A binder for this site on profilin, an actin-binding protein, has to reconcile different kinds of chemistry. Aromatic and aliphatic side chains lie among threonine hydroxyls, acidic loops and exposed backbone, so covering the nonpolar surface also means finding partners for polar groups that lose their water.

The profilin target sequence is: MAGWNAYIDSLMADGTCQDAAIVGYKDSPSVWAAVPGKTFVSITPAEVGVLVGKDRSSFFVNGLTLGGQKCSVIRDSLLQDGEFTMDLRTKSTGGAPTFNVTVTMTAKSEFSV

The starting nanobody sequence is: EVQLLESGGGEVQPGGSLRLSCAASGFTSIILNMSWYRQAPGKQREWVSTIFPFGDTKYAESVKGRFTISRDNAKNTLYLQMSSLRAEDTAVYYCAAKVYNRDTGLTETYWGQGTLVTVKP

This is the structural model for those sequences.
């Protein structure tokens, strides 16, 4: 757990990432590390379930949320051996800027940047 | 710009061992994972193994127990230790890196040129 915070710090250090979180997805999904006071710290178990779930098609039509932030799914290879990535874009209402989001999986967890 | 250069391929007897190396340079982007793939003549390229940033690993079922992926972060080099080699392991082996591209917001894969491993019958 403490090593995950150091990894978050490393991702954020060059100023190009806006937010980051590391989320456990096995058994009881939970946020293991995140940037405090931002969106990804609020990722819920239900949201994790959508990301790692067997249904890989509905979110292309319906989108998904991360920490309540609505996102479109651009490309999904999260559960594909050798790929382990999923690309998203935040949806905007009221003209707010959109951001790109990458979800990547490890053998033990996944993380978003 | 990320560049990947494989080495260590060659001919080996069945049951033998080889260690492949992939020297990585030009990293200005976030590396999400690194992998080995292989392609035998007349076949599609297949995934062999992946190592993730905290050192956890995954393997294709066909190589579990015989191949070990590892990384030396100080040397920026990816390794594949191959043991108990069989004729069906004959292939060109490719190093790959999954990288987050900040400009597009999408992940990209960088590939090496490949190194040939031949297991003699």
């Amino acid at each position: 757990m403490a090593g995950w915070n150091a990894y978050i710090d490393s991702l954020m250090a060059d100023g190009t990432c806006q937010d980051a979180a590391i989320v456990g997805y096995k058994d009881s999904p939970s946020v293991w590390a995140a940037v405090p006071g931002k969106t990804f710290v609020s990722i819920t178990p239900a949201e994790v379930g959508v990301l790692v779930g067997k249904d890989r098609s509905s979110f292309f039509v319906n989108g998904l949320t991360l920490g309540g932030q609505k996102c479109s799914v651009i490309r999904d290879s999260l559960l594909q051996d050798g790929e382990f990535t999923m690309d998203l874009r935040t949806k905007s209402t009221g003209g707010a800027p959109t951001f790109n989001v990458t979800v990547t999986m490890t053998a033990k967890s996944e993380f978003s940047v | 710009e990320v560049q990947l250069l494989e080495s260590g391929g060659g001919e080996v007897q069945p049951g033998g061992s080889l260690r492949l190396s992939c020297a990585a340079s030009g990293f200005t982007s976030i590396i999400l994972n690194m992998s080995w793939y292989r392609q035998a003549p007349g076949k599609q390229r297949e995934w062999v193994s992946t190592i993730f940033p905290f050192g956890d690993t995954k393997y294709a079922e066909s190589v579990k127990g015989r191949f070990t992926i590892s990384r030396d972060n100080a040397k920026n080099t990816l390794y594949l230790q191959m043991s108990s080699l069989r004729a069906e392991d004959t292939a060109v082996y490719y190093c790959a890196a999954k990288v987050y591209n900040r400009d597009t917001g999408l992940t990209e894969t960088y590939w090496g040129q490949g190194t040939l491993v031949t297991v003699k019958p």

Residues are numbered sequentially along each chain, not by an antibody scheme. Every structure and binding effect described here is a computed prediction, not a measurement.

Initially, the binder's CDR1 and CDR2 cover target residues including Trp4, Tyr7, Leu11 and Phe84. Its framework meets the target loop around Gly82, while CDR3 faces a polar region containing target Asp14, Arg75 and Asp87. Each trial modifies the best design so far, called the reference, and its swaps are carried forward only if it surpasses that design.

## Trial 1: F54Y and L106K

With F54Y and L106K, the modelled interaction gets weaker. Binder Tyr54 stays against target Trp4 but trades Gly3 and Tyr7 for Met1. Binder Leu106 rests against target Asp87, whereas the lysine finds no lasting partner despite its complementary charge. Either change could account for the decline.

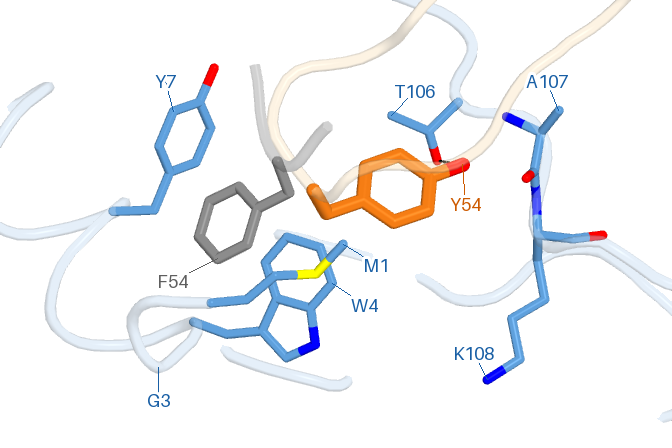
The F54Y swap near target Met1, Gly3, Trp4 and Tyr7, with the old side chain gray, the new one orange and target residues blue. Only one of the repeated predictions is pictured each time, with dashes for its possible hydrogen bonds; the text follows the consensus of the predictions, so the two can differ.

## Trial 2: I31W and F54A

Combining I31W with F54A leaves computed binding about level. Binder Trp31 only grazes target Tyr7, as the isoleucine does. Binder Ala54 retains just target Trp4, and binder Arg102 loses its salt bridge to target Asp14. The contacts do not explain why these losses cost so little.

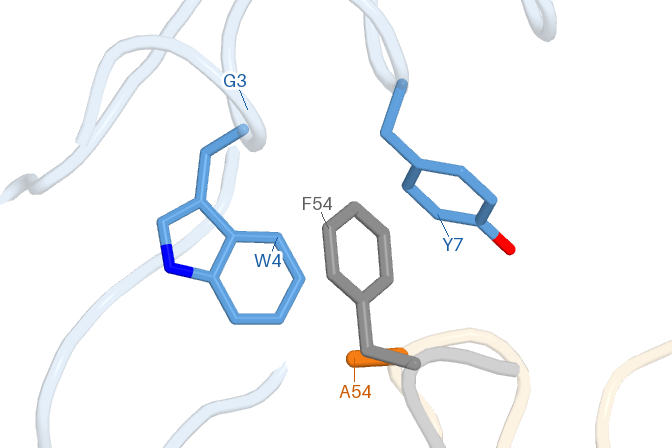
The F54A swap beside target Gly3, Trp4 and Tyr7.

## Trial 3: K58L and T107S

The predicted effect of K58L with T107S is neutral. Binder Leu58 offers target Phe84 a hydrocarbon surface, as the lysine's stem can. Binder Ser107 gives up contact with target Thr102 but hydrogen-bonds to Asp87 as well as Arg75 and Thr85, which may be an even exchange.

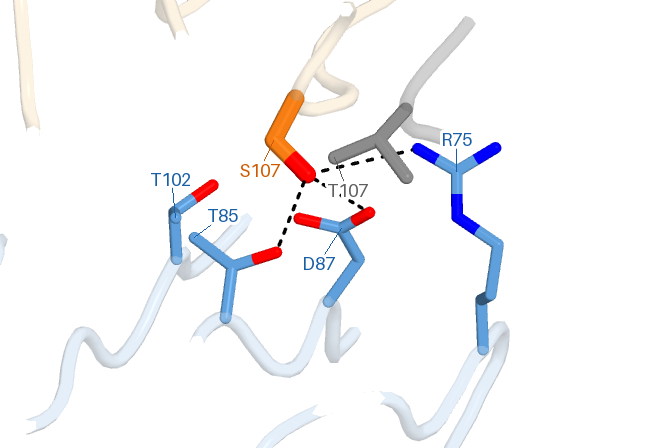
The T107S swap among target Arg75, Thr85, Asp87 and Thr102.

## Trial 4: F54Y and T57W

F54Y paired with T57W makes little difference to computed binding. Binder Tyr54 lies against target Trp4 and Tyr7 and gains hydrogen bonds to the backbone of Gly3 and Tyr7. Binder Trp57 reaches target Lys108, where the threonine merely brushes Ala107. Added contacts need not yield a gain, perhaps because burying polar groups has a price.

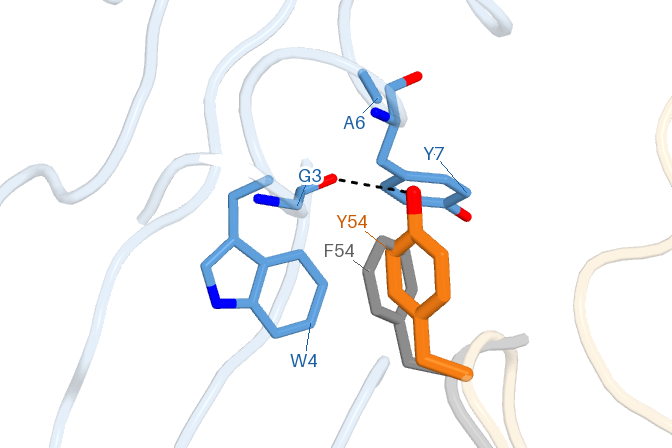
The F54Y swap with target Gly3, Trp4, Ala6 and Tyr7.

## Trial 5: F52L and Y100N

After F52L and Y100N, the modelled interface improves, and this design becomes the reference. Binder Leu52 keeps target Met105 and Thr106 while exchanging Phe84 for Ala107. Nearby, binder Phe54 gains target Ile22 and Thr106, suggesting that the smaller leucine lets CDR2 settle more closely. Binder Asn100 hydrogen-bonds to target Thr102, against which the tyrosine only leans. The two contributions cannot be separated here.

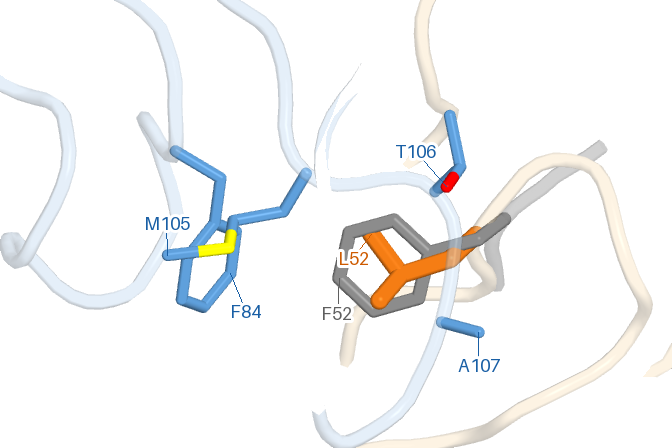
The F52L swap near target Phe84, Met105, Thr106 and Ala107.

## Trial 6: I30T and T107H

The pair I30T and T107H is computed to be unfavorable. Binder Thr30 still meets target Leu11, though with a less hydrophobic side chain. Binder His107 keeps a hydrogen bond to target Asp87 and adds others to Arg75 and Thr85. The contacts show no clear loss; poorer nonpolar burial or the imidazole's bulk may be responsible.

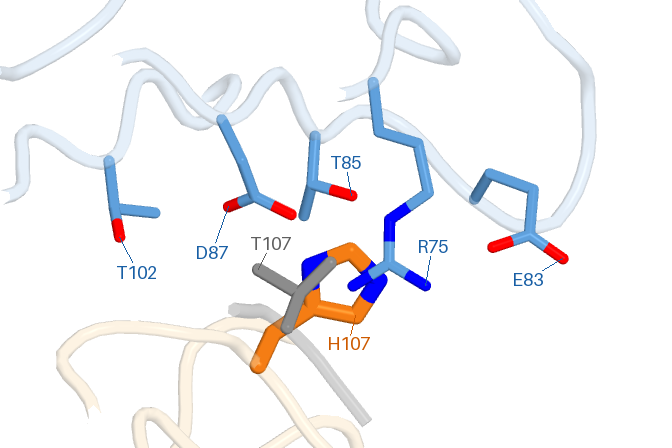
The T107H swap beside target Arg75, Thr85 and Asp87.

## Trial 7: L52A and D56Q

With L52A and D56Q, computed binding goes down sharply. The binder can no longer be placed reliably, so its new contacts are unknown. In the reference, binder Leu52 covers target Met105 through Ala107, and binder Asp56 hydrogen-bonds to the backbone of target Lys108. Disturbing both plausibly unseats CDR2.

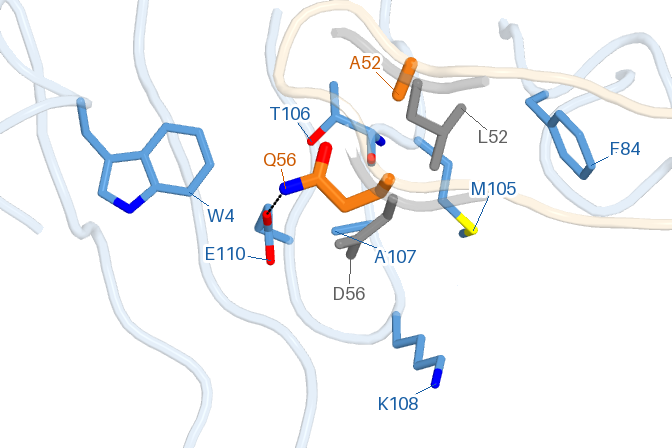
The L52A and D56Q swaps with target Met105, Thr106, Ala107 and Lys108.

## Trial 8: L32D and S35R

L32D and S35R together have a strongly negative predicted effect. Whereas binder Ser35 hardly reaches the target, Arg35 forms a salt bridge with target Glu83 and bonds to the backbone of Gly82 and Glu83. Binder Asp32 remains against target Thr104, putting a carboxylate where hydrocarbon was. Desolvating that charge, or accommodating the long arginine, may outweigh the new bonds.

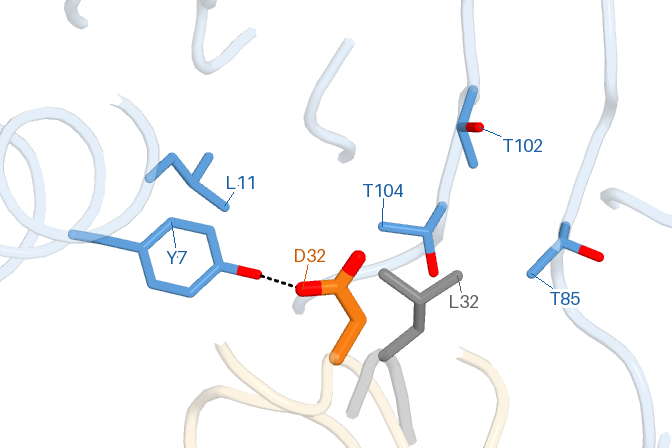
The L32D swap near target Tyr7, Leu11, Thr102 and Thr104.

## Trial 9: P53F and T104S

Under P53F and T104S, the modelled interaction holds steady. Binder Phe53 touches the same target residues as the proline, Tyr7 and Thr106, so its larger ring finds no new partner. Binder Ser104 gains a backbone hydrogen bond with target Asn100, while binder Ile30 loses target Leu11; these shifts may cancel.

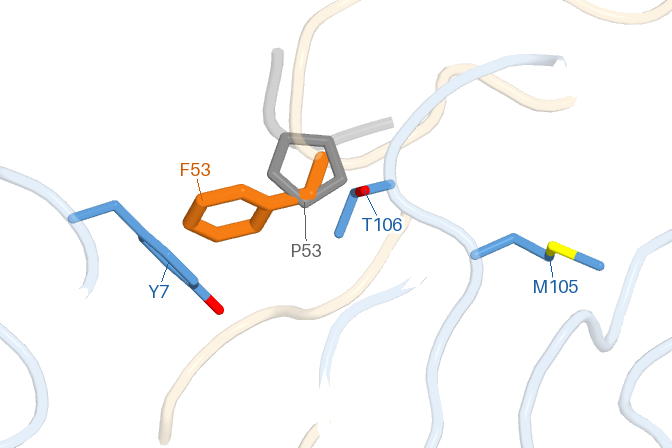
The P53F swap beside target Tyr7, Met105 and Thr106.

## Trial 10: T50V and D56S

When T50V accompanies D56S, the modelled interface deteriorates. Binder Val50 preserves contact with target Phe84. Binder Ser56 keeps the hydrogen bond to the backbone of target Lys108 but no longer nestles against that residue. Removing a negative charge beside the lysine may matter, as may losing the threonine hydroxyl. A new salt bridge from binder Lys58 to target Asp81 does not compensate.

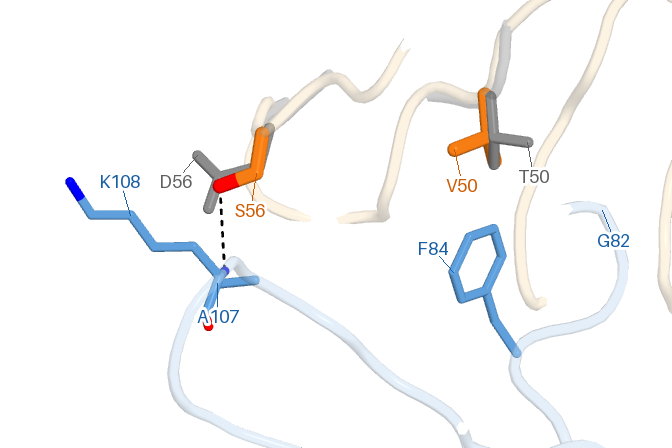
The T50V and D56S swaps with target Gly82, Phe84, Ala107 and Lys108.

## Trial 11: K58L and R102S

K58L with R102S is computed to be roughly neutral. Binder Leu58 again maintains contact with target Phe84. Binder Ser102 loses the arginine's hydrogen bond to target Thr16 and finds no stable replacement, suggesting that this bond contributes little here.

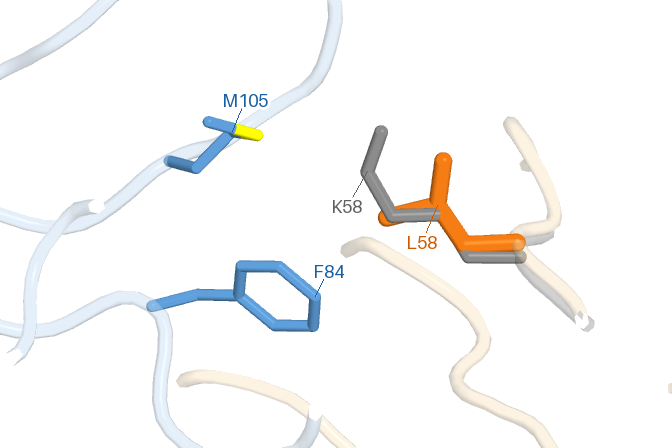
The K58L swap next to target Phe84 and Met105.

## Trial 12: N100Y and G105R

Introducing N100Y and G105R makes the modelled interaction weaker. Binder Tyr100 only skims target Thr102, forfeiting the asparagine's hydrogen bond. Binder Arg105 gains a backbone bond with target Asn100, but binder Thr107 loses its own with target Asp87. CDR3 may therefore sit less well on these polar strands.

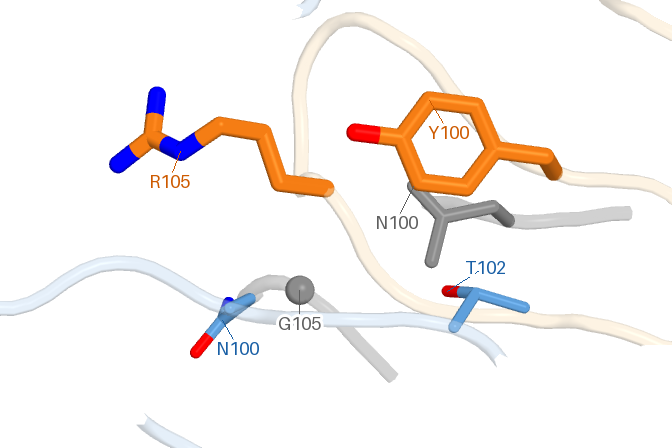
The N100Y and G105R swaps near target Asn100 and Thr102.

## Trial 13: I30M and L32Y

I30M and L32Y leave computed binding essentially unchanged. Binder Met30 extends from target Leu11 to Tyr7 and Ser10, and binder Tyr32 covers target Thr102 as well as Thr104. Binder Asn100 meanwhile loses its hydrogen bond to target Thr102, possibly offsetting the wider coverage.

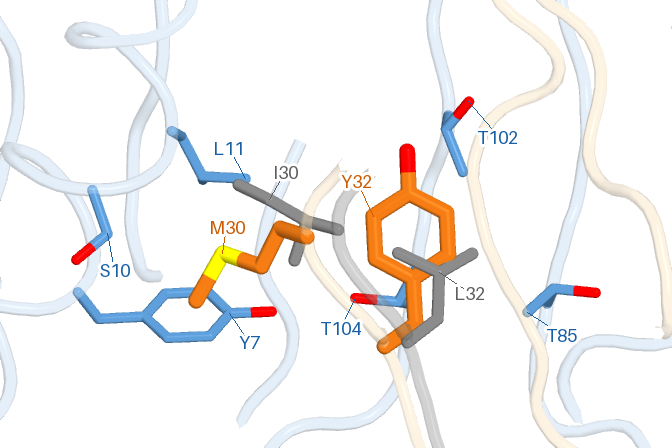
The I30M and L32Y swaps among target Tyr7, Ser10, Leu11, Thr102 and Thr104.

## Trial 14: N100R and T107S

With N100R and T107S, computed binding goes up, and both swaps enter the reference. Instead of bonding to target Thr102, binder Arg100 reaches a target loop, forming a salt bridge with Asp14, hydrogen-bonding to Thr16 and lying against Cys17. Its long, positively charged side chain suits this acidic, acceptor-rich patch. Binder Ser107 retains the bonds to target Asp87 and adds Arg75 and Thr85 as hydrogen-bond partners. Since T107S belongs to a neutral pair in trial 3, the arginine is the likelier contributor, although no variant isolates it.

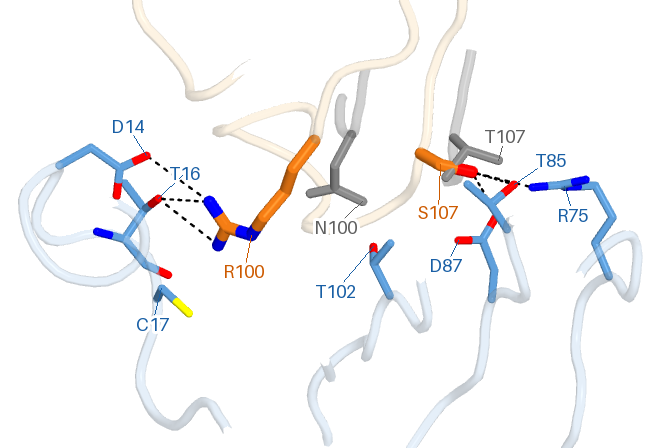
The N100R and T107S swaps with target Asp14, Thr16, Cys17, Arg75, Thr85 and Asp87.

## Trial 15: F54Y and L106N

F54Y combined with L106N makes the modelled interaction much weaker. Binder Tyr54 bonds to the backbone of target Gly3 and keeps Trp4 and Tyr7, but loses Ile22, Thr106 and Glu110. Its hydroxyl may draw the ring out of a snug position, one that the reference in trial 4 does not occupy. Binder Asn106 keeps the leucine's neighbors and adds a hydrogen bond to target Asn100, yet its greater polarity could also carry a cost.

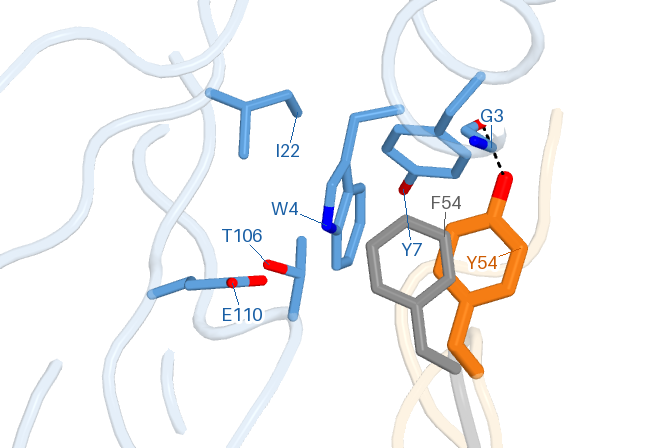
The F54Y swap amid target Gly3, Trp4, Tyr7, Ile22, Thr106 and Glu110.

## Trial 16: P53M and R100Y

For P53M with R100Y, the predicted effect is negative. Binder Tyr100 rests on target Thr102 and Val113, abandoning the arginine's network with Asp14 and Thr16. Binder Met53 trades target Tyr7 and Thr106 for Leu11 and Phe111, while binder Ile30 loses target Tyr7 and Leu11. Both disruptions plausibly contribute.

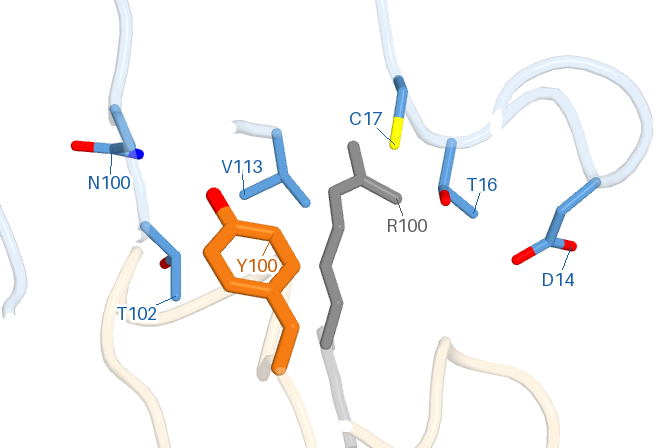
The R100Y swap near target Asp14, Thr16, Cys17, Thr102 and Val113.

## What the site asks of a binder

The best design carries F52L, Y100R and T107S relative to the start. Its computed binding is far stronger, and its interface is predicted with moderate confidence.

Its sequence is: EVQLLESGGGEVQPGGSLRLSCAASGFTSIILNMSWYRQAPGKQREWVSTILPFGDTKYAESVKGRFTISRDNAKNTLYLQMSSLRAEDTAVYYCAAKVRNRDTGLSETYWGQGTLVTVKP

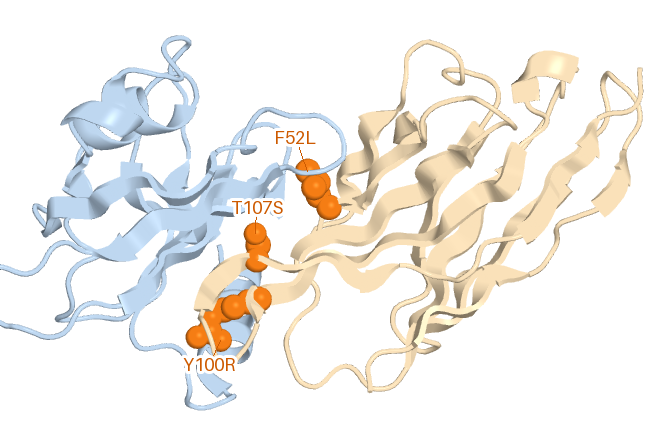
The whole final complex, with the target pale blue, the binder pale orange and side chains that differ from the start as orange spheres.

On the nonpolar side, the predictions favor binder Leu52 against target Met105 through Ala107, and binder Phe54 among target Trp4, Tyr7 and Ile22. These are flanked by hydrophobic residues at binder positions 30 and 32, and by binder Asp56 beside target Lys108. On the polar side, they favor a long cationic donor at binder position 100, reaching target Asp14 and Thr16, and a small hydroxyl residue at binder position 107, facing target Arg75, Thr85 and Asp87. Binder Asn33, Tyr37, Trp47 and Lys98 hold the target loop from Asp81 to Glu83 but remain untested, while binder positions 31, 57, 58 and 102 appear tolerant.

Because the swaps come in pairs, these preferences are inferences. The predictions discourage tyrosine at binder positions 54 and 100, polar replacements for binder Leu106, charges at positions 32 and 35 together, and trimming binder Leu52 to alanine or replacing Asp56. Overall, they favor new hydrogen bonds that leave the existing nonpolar fit intact.